How does a small protein cover a broad, greasy surface without stranding the polar groups scattered through it? That is the problem posed by our target, a mycothiol-dependent maleylpyruvate isomerase metal-binding domain-containing protein. Every structure here is predicted, and every binding verdict is computed from those structures, not measured.

The target: MDAPTPCSEMPLRALVAHIGGLAQAFRAAADKEFGPLTDTPPEPDTPLSPGWRTEYPRFLAELAESWRDPAAWTGMTRAGGIDLPGEVAGSVALAEVVIHGWDVALATGQNYDCDAATAHACLQHLSQFDTGGTEGMFGPAVPVPDDAPAIDRIAGLSGRDPEWSPR

The starting design, an 87-residue minibinder with two helices at the interface: MAKFKKKSKKGLYRYFFYAFLKSALEYYKEYKKNKKKKGDKDKLSYEERIDILVKAITNFRNNIIDELLEELDDDDDDDDKKKKKKK

Each mutant is made from, and compared with, the best design so far, the working design. Replacements are always in the binder.

Q: Do Tyr13Pro, Tyr18Phe and Lys22Leu affect binding? Loop residue Tyr13 hydrogen-bonds to the target backbone at Glu9 and Met10. In helix 1, Tyr18 rests on target Ile82, which Lys22 grazes.

A: They don't appear to in the prediction, so the working design stays. Pro13 loses the hydrogen bonds, while Phe18 and Leu22 both meet Ile82. Perhaps loss and gain cancel.

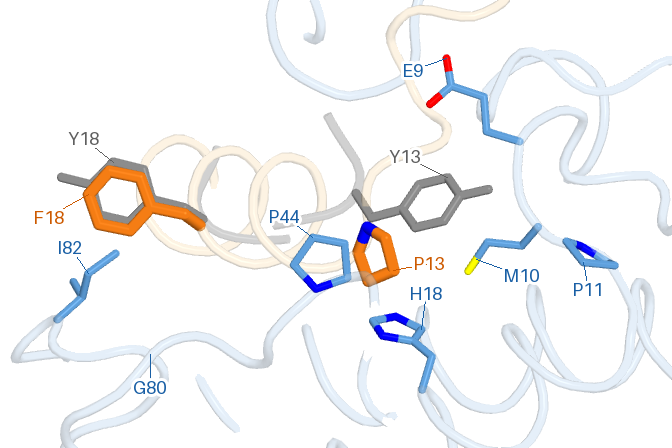
Tyr13Pro and Tyr18Phe, old side chains gray and new orange, with target Glu9, Met10, Pro44 and Ile82 in blue. In every panel, a dashed line is a polar contact in that particular model; the text follows the consensus of the predictions, so the two can differ.

Q: With Leu12Pro, Tyr46Trp and Glu67Gln, would binding suffer? Loop residue Leu12 touches target Glu9. In helix 2, Tyr46 has no steady partner and Glu67 meets target Gln110.

A: No, it is predicted to hold steady, and nothing is kept. Trp46 reaches target Trp73 and Glu87, and Gln67 retains Gln110, but Pro12 lets go, possibly offsetting the gain.

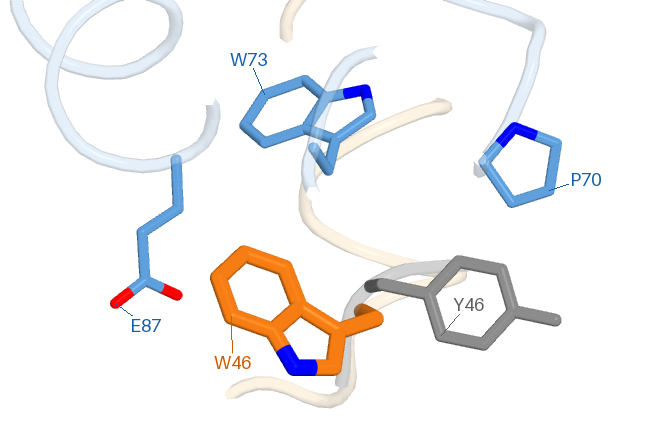
Tyr46Trp with target Pro70, Trp73 and Glu87.

Q: Would Phe16Arg and Phe20His be a step backward? Both phenylalanines touch target Met137 and Phe138, and Phe20, in helix 1, also lies against target Val92, Glu96 and Phe129.

A: No, a predicted step forward, and both are kept. Arg16 retains its neighbours, while His20 preserves much of the packing and hydrogen-bonds to target Glu96 and His125. A polar ring probably suits this partly polar pocket, though neither replacement is tested alone.

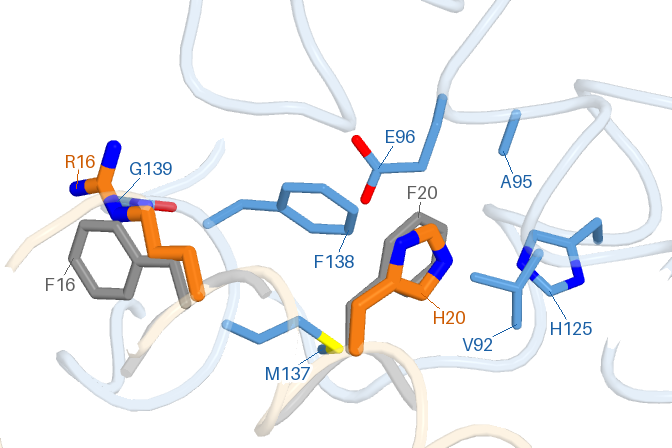
Phe20His and Phe16Arg with target Glu96, His125, Met137 and Phe138.

Q: Is it true that a mutant with Phe17Trp and Leu72Tyr is predicted to bind more poorly? Phe17, in helix 1, touches target Leu22, Phe26, Pro41 and Pro42. Leu72, late in helix 2, touches target Met1, Trp52 and Arg53.

A: No, it is predicted to bind more strongly, and becomes the working design. Trp17 adds target His18, Ala25, Ala79, Gly80 and Glu96, whereas Tyr72 keeps only Arg53. The larger indole plausibly fills its hollow better, but the gain belongs to the pair.

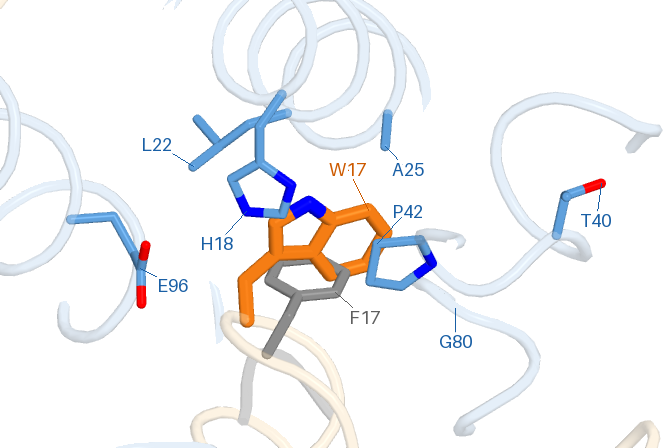
Phe17Trp with target His18, Leu22, Ala25 and Glu96.

Q: How do Leu53Glu and Tyr72Phe change binding? Leu53, in helix 2, sits among target Trp67, Trp73, Ala93 and Leu94, and Tyr72 leans on target Arg53.

A: They erode predicted binding and are dropped. Glu53 occupies much the same greasy pocket, where burying a charge is probably costly. Phe72 moves onto target Met1, Leu12 and Trp52, and may also contribute.

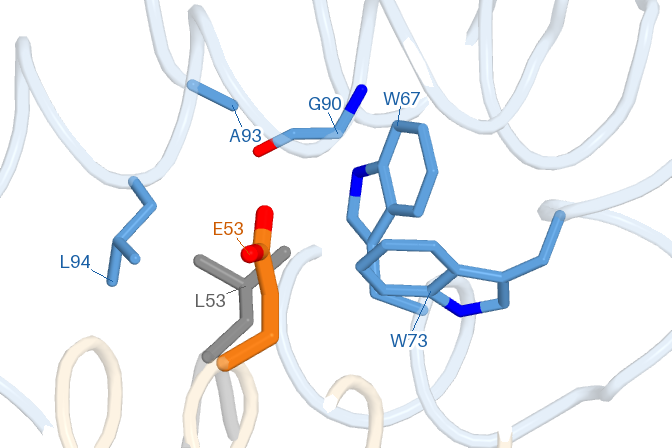
Leu53Glu with target Trp67, Trp73 and Leu94.

Q: Would Leu21Ile, Ile50Gln and Leu69Trp improve our binder? Leu21, in helix 1, fits a patch including target Phe26 and Val92. In helix 2, Ile50 touches target Arg68, Pro70 and Trp73, and Leu69 target Trp52 and Arg53.

A: No, a large predicted setback, so we discard them. Ile21 loses Phe26 and Val92, Trp69 loses Trp52, and Gln50 loses Pro70 while hydrogen-bonding to the Arg68 backbone. Thinner hydrophobic packing is the likely cause.

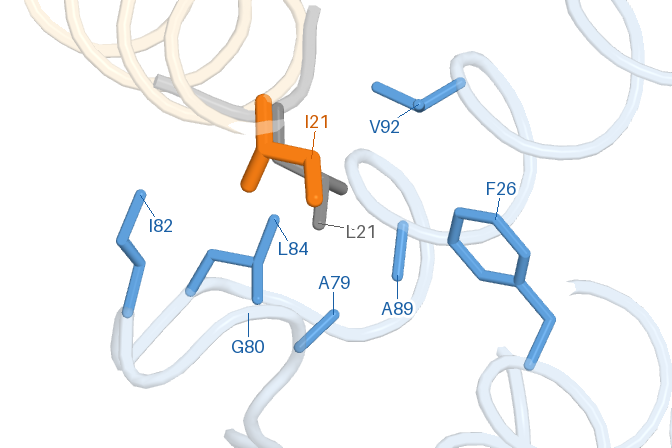
Leu21Ile with target Phe26, Ala79, Ile82 and Val92.

Q: Do Glu67Asp, Leu69Ile and Glu71Met, all in helix 2, affect binding? Glu67 meets target Gln110, Leu69 touches target Trp52 and Arg53, and Glu71 has no steady partner.

A: They seem to: predicted binding improves, and all three carry forward. Asp67 only brushes Gln110, but Ile69 adds target Pro57 and Met71 settles on target Thr108 and Gln110. The extra nonpolar contact may explain it.

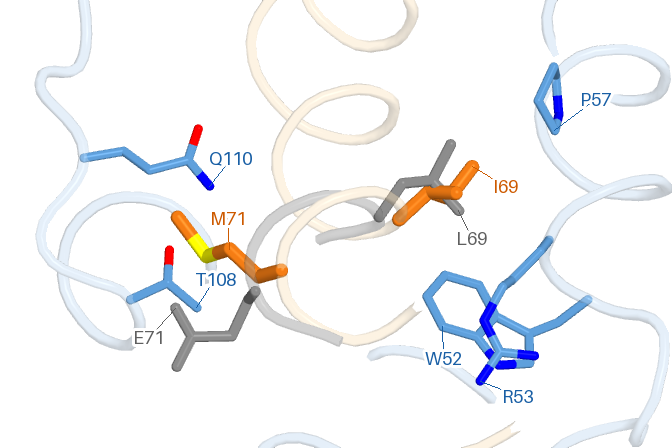
Leu69Ile and Glu71Met with target Trp52, Pro57, Thr108 and Gln110.

Q: With Trp17Phe, Asp42Gly and Phe60Leu, would binding suffer? Trp17 fills the hollow by target His18 and Leu22, and loop residue Asp42 has no lasting contact. Phe60, in helix 2, touches target Ile19, Leu60, Val97 and Gly101.

A: Yes, predicted binding suffers, and the working design stays. Phe17 loses target His18, Leu22, Ala25 and Glu96, the binder's Leu60 loses Ile19 and Gly101, and Gly42 skims target Gln124. Both pockets are probably underfilled.

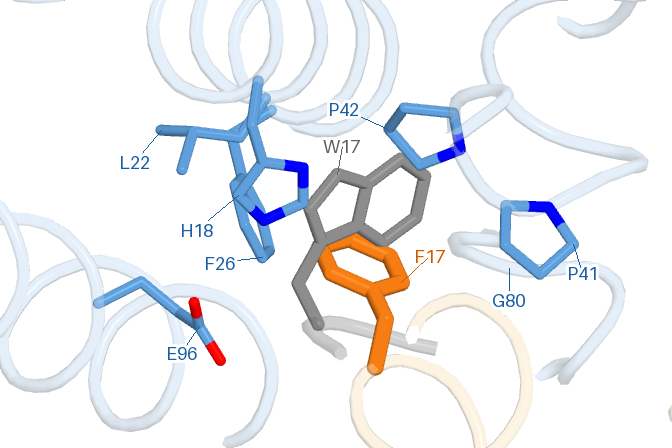
Trp17Phe with target His18, Leu22, Phe26 and Glu96.

Q: Would Tyr15Ile and Tyr72Asp be a step backward? Loop residue Tyr15 lies along target Pro42, Glu43 and Pro44. Tyr72 now touches target Met1 and Leu12, and its backbone hydrogen-bonds to target Arg53.

A: Yes, predicted binding worsens sharply, and neither is kept. Ile15 still meets both prolines, but Asp72 holds nothing steadily. A short, charged side chain probably prefers water to that nonpolar patch.

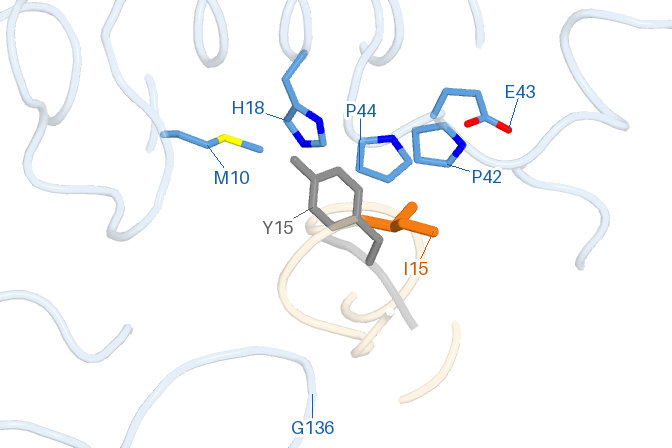
Tyr15Ile with target Pro42, Glu43 and Pro44.

Q: Is it true that a mutant with Arg16Met, Trp17Phe and Leu21Val is expected to bind more poorly? Arg16 now touches target Met10 and His18 and hydrogen-bonds to the target backbone at Ser8 and Gly136. Trp17 fills its hollow, and Leu21 meets target Phe26, Ala79 and Val92.

A: Yes, in the prediction, so it is set aside. Met16 touches only target Cys7, Phe17 loses target His18, Ala25 and Glu96, and Val21 slips off Phe26 and Val92. Any of these losses could matter.

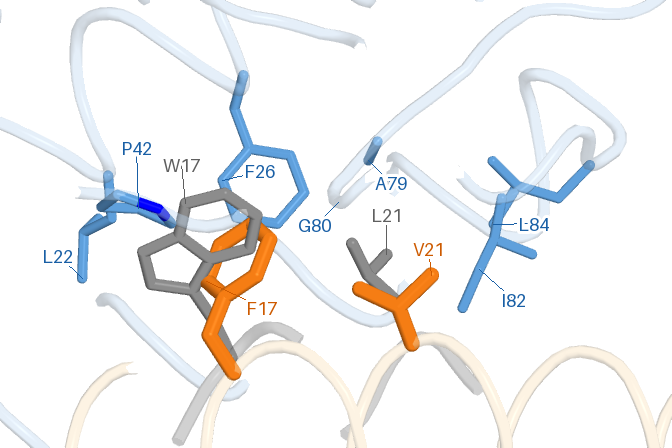
Trp17Phe and Leu21Val with target Leu22, Phe26, Ala79 and Ile82.

Q: How do Phe4Trp and Tyr72Ala change binding? Loop residue Phe4 has no steady partner, while Tyr72 covers target Met1 and Leu12.

A: They severely erode predicted binding and are dropped. Trp4 grazes target Ser8 and Glu9, Ala72 reaches only target Trp52, and other helix 2 contacts disappear. The tyrosine may help seat that helix.

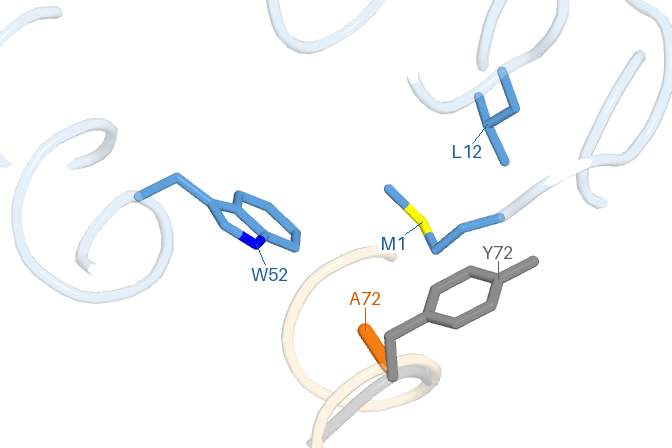
Tyr72Ala with target Met1, Leu12 and Trp52.

Q: Would Ala24Asn, Arg61Met and Leu68Gln improve our binder? Ala24, in helix 1, touches target Phe129. In helix 2, Arg61 hydrogen-bonds to the backbone of target Pro57, and Leu68 nestles among target Val16, Trp52 and Val104.

A: No, a large predicted setback, and none is kept. The binder shifts on the target. Asn24 gains a hydrogen bond to target His125, but Met61 lacks the one to Pro57 and Gln68 disengages. Those losses probably outweigh the gain.

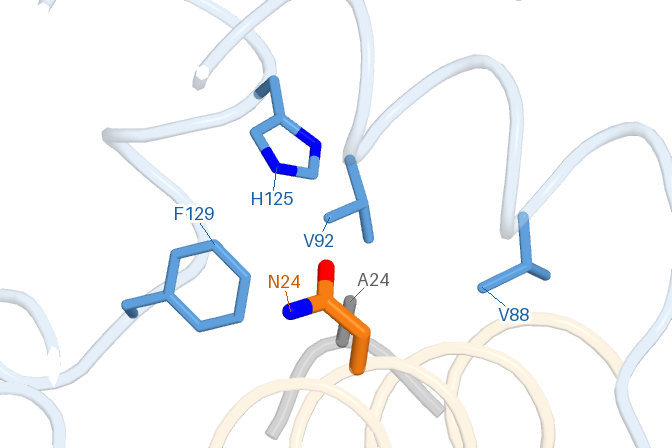
Ala24Asn with target Val92, His125 and Phe129.

Q: Do Ala24Ser and Asp40Gly affect binding? Ala24 rests on target Phe129, and loop residue Asp40 has no lasting contact.

A: They don't appear to in the prediction, and the working design stays. Ser24 only brushes its neighbours and Gly40 remains free, suggesting that a small polar residue is tolerated at 24.

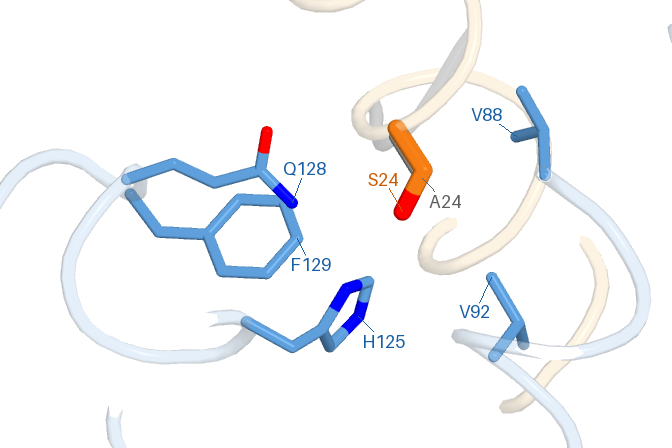
Ala24Ser with target Val88, His125 and Phe129.

Q: With Tyr28Trp and Ile64Val, would binding suffer? Tyr28, in helix 1, touches target Pro85 and Val88 and hydrogen-bonds to target Glu87. Ile64, in helix 2, meets target Val104 and Tyr112.

A: No, it is expected to hold steady, and neither is adopted. Trp28 keeps the packing without the hydrogen bond, and Val64 adds target Gly101. Preserved packing may be enough here.

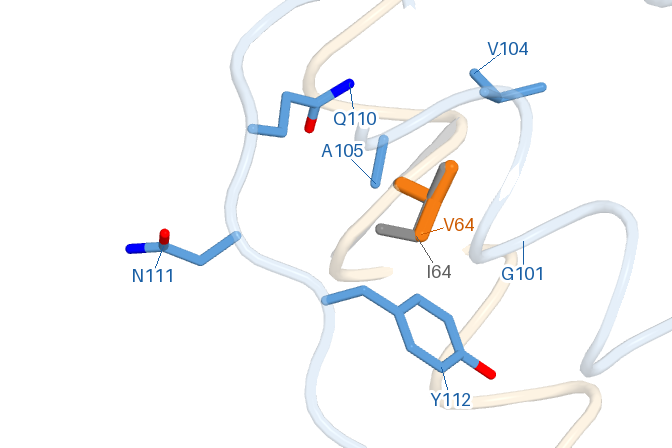
Ile64Val with target Gly101, Val104 and Tyr112.

Q: Would His20Tyr and Asp73Asn be a step backward? His20 hydrogen-bonds to target Glu96 and His125, while Asp73, in helix 2, grazes target Arg53.

A: Yes, predicted binding worsens, and both are dropped. Asn73 still only grazes Arg53, and Tyr20 keeps the bond to His125 but loses Glu96. Phenylalanine lacks that bond too, which suggests that satisfying Glu96 matters.

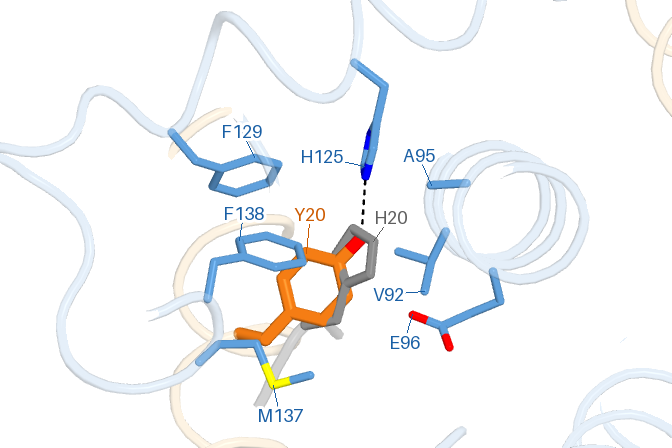
His20Tyr with target Glu96, His125 and Phe129.

The best design overall carries Phe16Arg, Phe17Trp, Phe20His, Glu67Asp, Leu69Ile, Glu71Met and Leu72Tyr. It is predicted to bind far better than the start, with a confidently modelled interface.

Its sequence: MAKFKKKSKKGLYRYRWYAHLKSALEYYKEYKKNKKKKGDKDKLSYEERIDILVKAITNFRNNIIDDLIEMYDDDDDDDDKKKKKKK

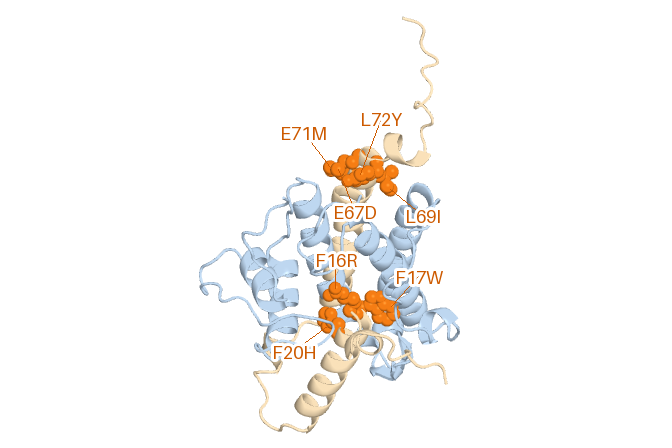
The final complex, target pale blue and binder pale orange, with side chains that differ from the start as orange spheres.

So what does this target want? Replacements always come in groups here, so lessons about single positions are inferences. Around helix 1, the predictions favor arginine at 16, a pocket-filling tryptophan at 17, histidine at 20 to bridge target Glu96 and His125, leucine at 21 to reach target Phe26 and Val92, and a small residue at 24.

Along helix 2, they favor a hydrophobic stripe of binder Ile50, Leu53, Phe60, Leu68, Ile69 and Met71, ending in Tyr72, with isoleucine or valine at 64. They disfavor charges or amides in that stripe, smaller side chains at 17, 60 and 72, and beta-branched residues at 21.